Researcher: The starting design is a 93-residue minibinder against a nitroreductase domain-containing protein from Porphyromonas.

Target: MSHVHFISSKRKSIRKFAPVPVPQEAVQEILEVGLRAPSSMSTNATRFIVVEDKSTLEALSKSKKMGSKFLAEAPLAIVVAVDLNKSRRPEAEAAIAATMMQLAVTDLELGSCWIHVADSTSPEGEESEAIVKRVLNTPPSIGVLCILALGVPANDEDLAFRDIEIDWGRVSIDTFKDIED

Starting binder: MSEEEFEELYQDIYLFFLVIKRALYRGGLSDDEYAEIIRERAEPVRERIKRSRNPALVRRMIRLLERLRELFREEGYRRSVEVLEEEIRRVRS

Modelled complex:
């Protein structure tokens, strides 16, 4: 089994972390992977904000109606953003970088969870992106796609190989073919 | 064992794994050099785990040693694999 196949078989959303910091060497390796992500026309428009401050994590945890509260208990987050003045495909470029970083996290025997920010709202109905940008003091030119919560998994079994059945019916050859039955 | 002592050792087990994995990733060492680094770095962590008598720390160390064994086996580092197998046995005993 290739390294990439093995890593992809293990990656899943992990929302519970041990109360220990993520070593800076691991954070650096993850960021290097994100910074090397492909971009249209090599614009390199993606931006990354590392958050380890607990009060900041708490503020970010309140940004979404659902799916962000666990962030208050995470040891670290990486906010995945993009310079809208430079990117022609900001959502795709940020998503590619974030996905590559999640694979790097898994390869390092860490866990992560994608907290989507774009097109999301808070419990009070405010745009989640507006809250996140205010918390992080980003300029108007920066769009925020998501927050990656990451850390050492609280349960080592969360990093076990996942034997997921592959639905080959979703694959067509040469032309599109509908799923039968 | 206190919560702080558990958390510190839990993290130190991961740091051991990270150091060895990064050394393999950088390359530039012989099988014998990798084997020596593994042995030297594993011993103090193993001794702390055994003194703790904590089954969760034992399981964590074994899982990460098994992961390192897979990585070194794929690269053909037979002596390093033997050292890792010995460390797994020592943690279990």
């Amino acid at each position: 089994m290739s390294h990439v196949h093995f890593i992809s078989s293990k990656r899943k959303s992990i929302r519970k972390f041990a109360p220990v910091p993520v070593p800076q060497e691991a954070v650096q390796e993850i960021l290097e992977v994100g910074l090397r992500a492909p971009s249209s026309m090599s614009t390199n428009a993606t931006r990354f904000i590392v958050v380890e401050d607990k009060s900041t994590l708490e503020a970010l945890s309140k940004s979404k109606k659902m799916g962000s509260k666990f962030l208050a208990e995470a040891p670290l987050a990486i906010v995945v953003a993009v310079d809208l003045n430079k990117s022609r495909r900001p959502e795709a470029e940020a998503a590619i970088a974030a996905t590559m970083m999640q694979l790097a996290v898994t390869d390092l025997e860490l866990g992560s969870c994608w907290i989507h920010v774009a097109d999301s709202t808070s419990p009070e109905g405010e745009e989640s992106e507006a809250i996140v940008k205010r918390v992080l003091n980003t300029p108007p030119s920066i769009g925020v796609l998501c927050i990656l919560a990451l850390g050492v998994p609280a349960n080592d079994e969360d990093l076990a190989f996942r034997d997921i059945e592959i639905d080959w019916g979703r694959v067509s050859i040469d032309t599109f073919k509908d799923i039968e039955d | 064992m206190s919560e702080e002592e558990f958390e510190e050792l839990y993290q130190d087990i991961y740091l051991f794994f990270l150091v060895i994995k990064r050394a393999l990733y950088r390359g530039g060492l012989s099988d014998d050099e990798y084997a020596e680094i593994i042995r030297e770095r594993a011993e103090p962590v193993r001794e702390r785990i055994k003194r703790s008598r904590n089954p969760a720390l034992v399981r964590r160390m074994i899982r990460l040693l098994e992961r390192l064994r897979e990585l070194f086996r794929e690269e053909g580092y037979r002596r390093s694999v033997e050292v890792l197998e010995e460390e797994i046995r020592r943690v279990r005993s």

How does it sit?

Modeller: Binder helix 1 lies along target V20, P21, P23 and L108, reaching the acidic E29 and D107. Helix 3 presents arginines to target E109 and D156. All structures and binding outcomes here come from computation, not experiment.

Researcher: What does Y14M+K21R+E75Y do to the binder?

Modeller: Y14 touches target P23, E109 and L110 and hydrogen-bonds to the L108 backbone, K21 pairs with target D107, and E75 has no steady contact. Predicted binding is stronger, making this the baseline. M14 keeps only target P23, but R21 bridges both target E29 and D107, a plausible source of the gain.

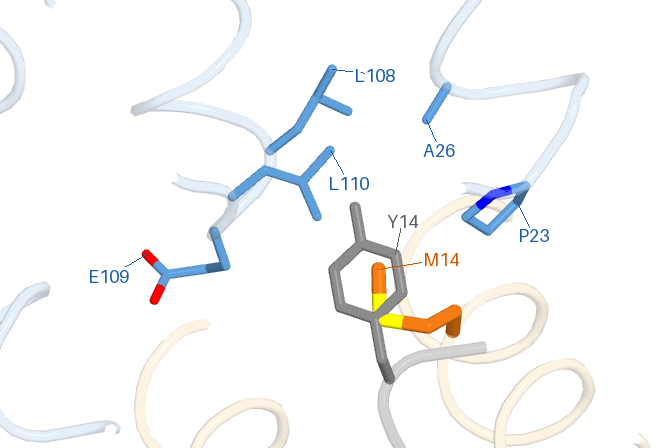
Y14M near target P23, L108 and E109, with the old side chain gray, the new orange and target residues blue. Each close-up shows one of several predicted models, with close polar atoms joined by dashes; the text goes by what most predictions agree on, which may be fewer bonds.

Researcher: And R22E+R63Q?

Modeller: R22 grazes target E25 and E29, while R63 pairs with target E109 and contacts L159. This design is a poorer predicted binder. Q63 retains only target L159, and E22 has no steady partner. Both mutations remove positive charge near acidic residues, which probably hurts.

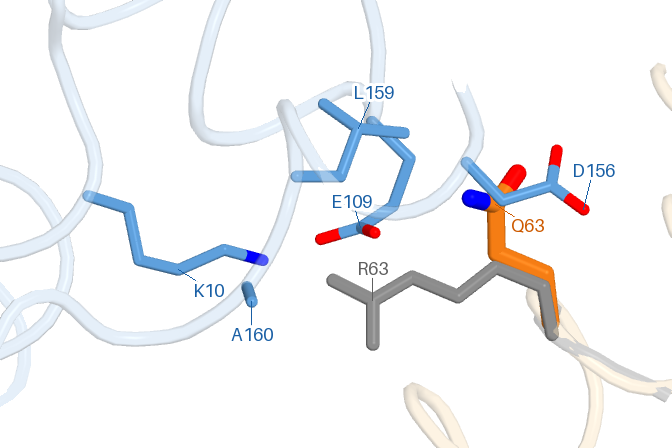
R63Q near target E109, D156 and L159.

Researcher: What about M14K+Y25F+L64R?

Modeller: M14 rests on target P23, Y25 brushes target H3 and D107, and L64 meets target E109. Predicted binding is far weaker. No reliable pose emerges, so I can only suspect that charges fit badly at the two hydrophobic packing positions.

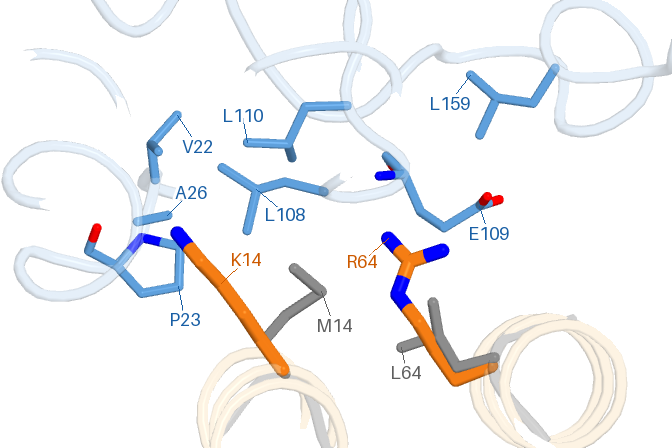
M14K+L64R overlaid on the earlier pose, near target P23 and E109.

Researcher: How does F17M+L18V+R60D fare?

Modeller: F17 lies against target L108 and E109, L18 touches target P23, and R60 hydrogen-bonds to the target E109 backbone. The design is predicted to bind far more weakly, and its placement is uncertain. Smaller hydrophobic side chains and an aspartate facing an acidic surface could each contribute.

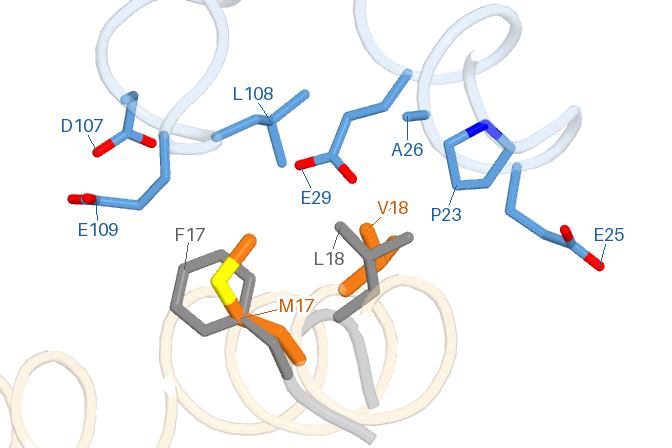
F17M+L18V near target P23, L108 and E109.

Researcher: What happens with F17Y+R22K+E74S+Y75R?

Modeller: F17 covers target L108 and E109. R22 skims target E25 and E29, E74 skims target M1 and H3, and Y75 has no steady partner. Predicted binding is weaker. Y17 hydrogen-bonds to the target D107 backbone but leaves E109, and R67 bonds to target H3. The new bonds may not repay the lost packing.

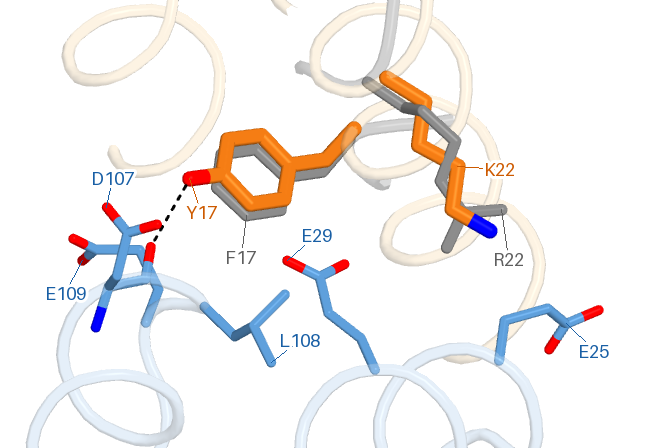
F17Y+R22K near target E25, E29, D107 and L108.

Researcher: And E7I+Y10H+E47R+R73E?

Modeller: E7 just reaches target P19, Y10 sits on target V20 and V152, and the other two lack steady contacts. This is a better predicted binder and becomes the baseline. I7 settles against target P21, H10 keeps the tyrosine's partners, and R60 and R63 engage target D156, though R63 releases target E109. Hydrophobic packing on the proline may help, but no mutation is isolated.

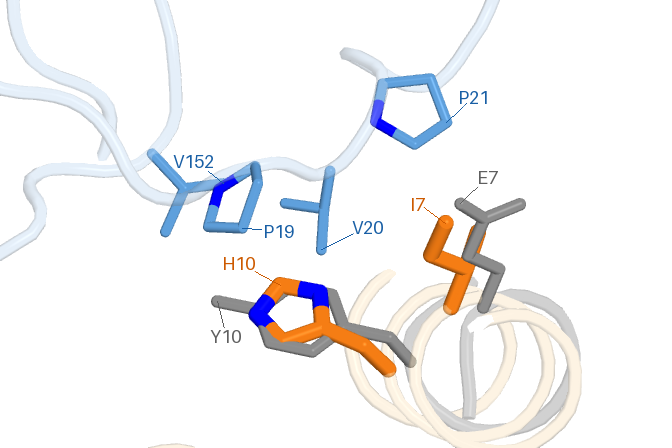
E7I+Y10H near target P19, V20, P21 and V152.

Researcher: What comes of L18E+R21T+R63M+R67T?

Modeller: L18 touches target P23. Among the arginines, R21 pairs with target E29 and D107, R63 contacts target D156 and L159, and R67 pairs with target D107 and E109. The result is a far poorer predicted binder, without a dependable pose. Removing three positive charges and adding a negative one likely spoils the match to this acidic surface.

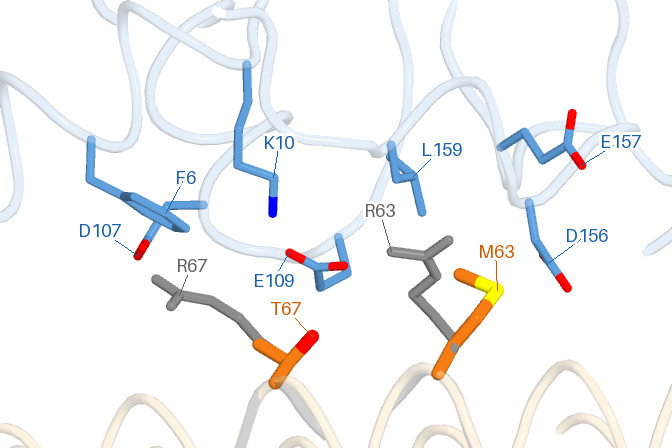
R63M+R67T overlaid on the earlier pose, near target D107, E109 and D156.

Researcher: How about L18I+R60K?

Modeller: L18 meets target P23, while R60 pairs with target D156 and bonds to the P153 backbone. The design is predicted to bind more tightly, so both mutations join the baseline. I18 adds target A26, K60 keeps the salt bridge, and R63 regains target E109. Isoleucine's branching may fit the small nonpolar patch better.

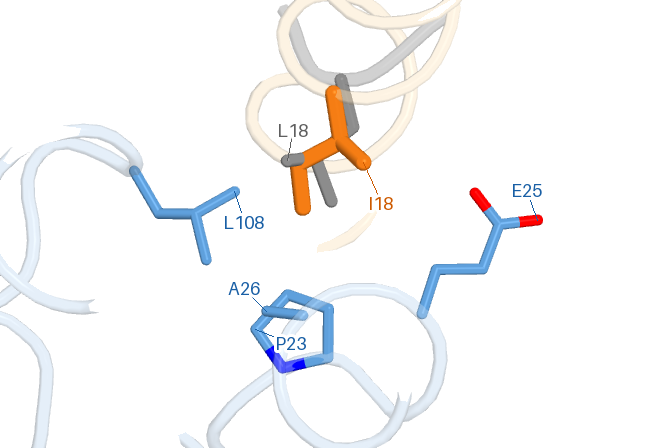
L18I near target P23 and A26.

Researcher: What does Q11R+R63M+R67Q do?

Modeller: Q11 lies on target P23, R63 bridges target E109 and D156, and R67 pairs with target E109 while touching its F6. Predicted binding is much weaker. R11 has no steady contact. M63 and Q67 still touch the target, Q67 hydrogen-bonding to its K10, but their salt bridges are gone, probably a major cost.

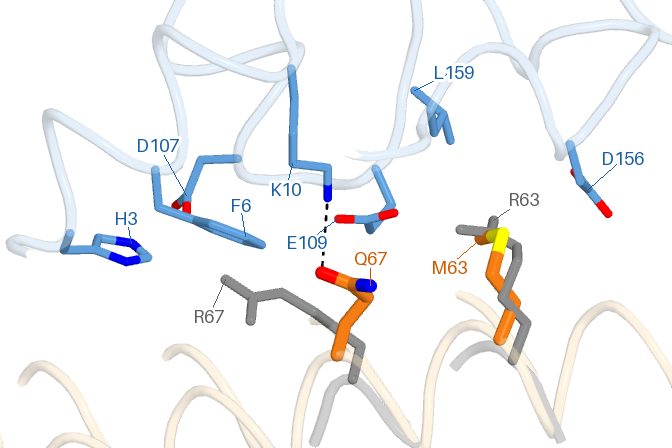
R63M+R67Q near target K10, E109, D156 and L159.

Researcher: And R22P+L64I?

Modeller: R22 grazes target E29, and L64 leans on target E109. This is a much poorer predicted binder. I64 keeps its contact, but K60 loses its bridge to target D156. Proline lacks the backbone hydrogen a helix needs, so P22 may distort helix 1.

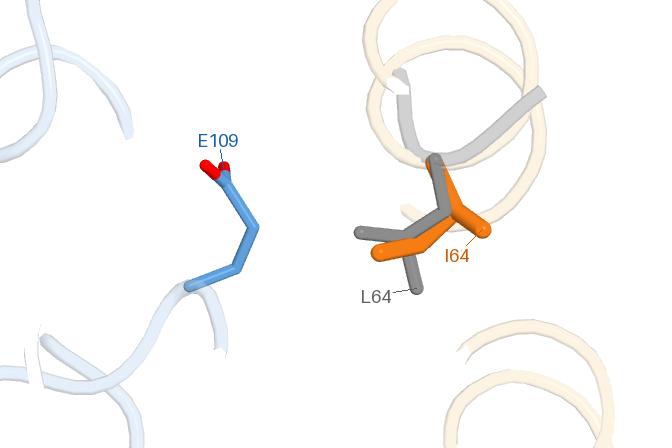
L64I beside target E109.

Researcher: Where does L15T+R21L+R22H lead?

Modeller: L15 contacts target E25, R21 bridges target E29 and D107, and R22 brushes target E29. The design is predicted to bind much more weakly. H22 hydrogen-bonds to target E29, but T15 and L21 make only glancing contacts. Losing both R21 salt bridges is the likeliest cause.

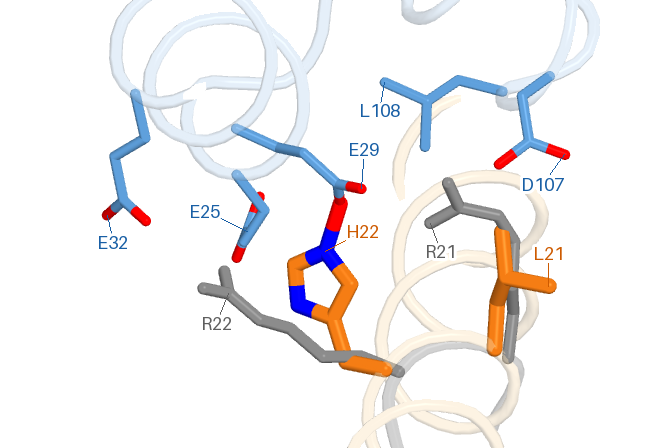
R21L+R22H near target E29, D107 and L108.

Researcher: What about Q11H+L15I+I18L+R67K?

Modeller: Q11 touches target P23, L15 target E25, I18 target P23 and A26, and R67 target F6 and E109. Here predicted binding is weaker. H11 and I15 keep their partners, but L18 loses target A26, and K67 loses target F6 despite keeping the salt bridge. F17 and Y25 also shed contacts. Shape seems to matter alongside charge.

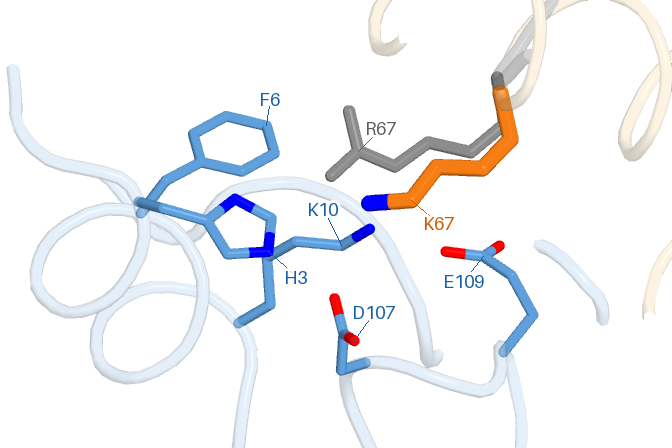
R67K near target F6, K10 and E109.

Researcher: How does R67M+L71P compare?

Modeller: R67 sits against target F6 and pairs with E109, while L71 only skims target H3. It makes a far poorer predicted binder. M67 preserves the packing without the salt bridge, and P71 may disrupt helix 3. The two effects cannot be separated.

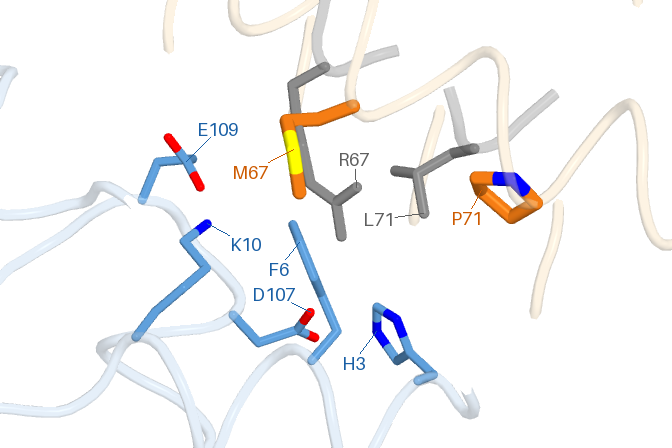
R67M+L71P near target H3, F6 and E109.

Researcher: And V19I+R63N+L64P+E74Q?

Modeller: V19 has no steady contact, R63 bridges target E109 and D156, L64 meets target E109, and E74 brushes target H3. Predicted binding is far weaker. None of the new residues holds a contact, and helix 1 shifts its packing. Lost salt bridges and a proline within helix 3 are both plausible causes.

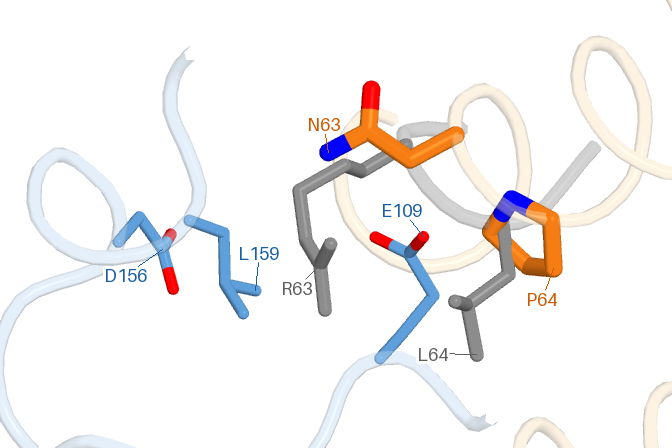
R63N+L64P near target E109, D156 and L159.

Researcher: What happens with I18Y+R63H+R67E?

Modeller: I18 covers target P23 and A26, both arginines pair with target E109, and R63 also with target D156. This design is predicted to bind far more weakly. Y18 and H63 form hydrogen bonds, and E67 pairs with target K10, but it also sits close to target E109. That repulsion and the missing arginine bridges probably outweigh the gains.

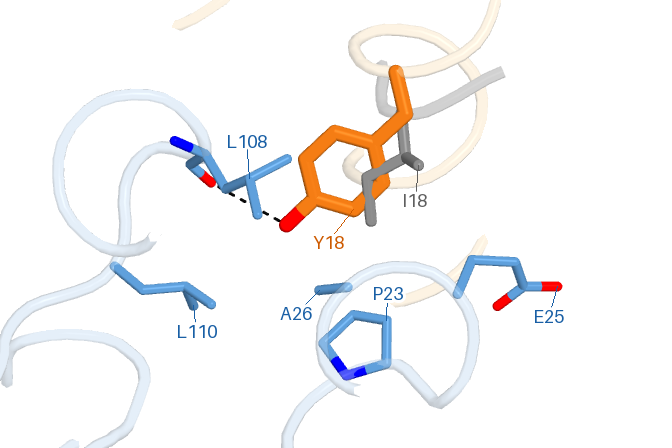
I18Y near target P23, A26 and L108.

Researcher: Which design is best overall?

Modeller: The baseline carrying E7I+Y10H+Y14M+L18I+K21R+E47R+R60K+R73E+E75Y, a far better predicted binder than the start.

Its sequence: MSEEEFIELHQDIMLFFIVIRRALYRGGLSDDEYAEIIRERAEPVRRRIKRSRNPALVRKMIRLLERLRELFEEYGYRRSVEVLEEEIRRVRS

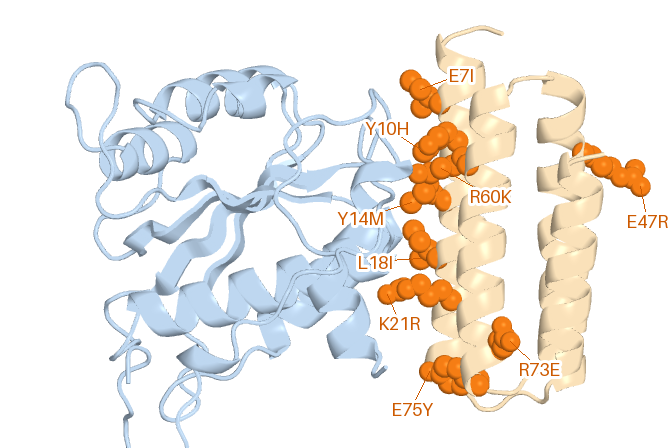
The final complex, with the target pale blue, the binder pale orange and side chains that differ from the start as orange spheres.

Researcher: So what does this target want from a binder?

Modeller: The predictions favor hydrophobic packing along helix 1: I7 on target P21, M14 on target P23, I18 on target P23 and A26, and F17 on target L108. They also favor positive charge facing the acids, with R21 at target E29 and D107, and K60, R63 and R67 across target D156 and E109, beside the binder's nonpolar L64. Arginine appears to suit position 67 by supplying both packing and charge. The mutations at 47, 73 and 75 make no steady contact and may be passengers.

The predictions disfavor neutral or acidic replacements for those interface charges, charged residues at 14, 18 or 64, and prolines within the helices. New hydrogen bonds do not rescue the designs that give up R21, R63 or R67. Because every design changes several residues, each single-position preference remains an inference.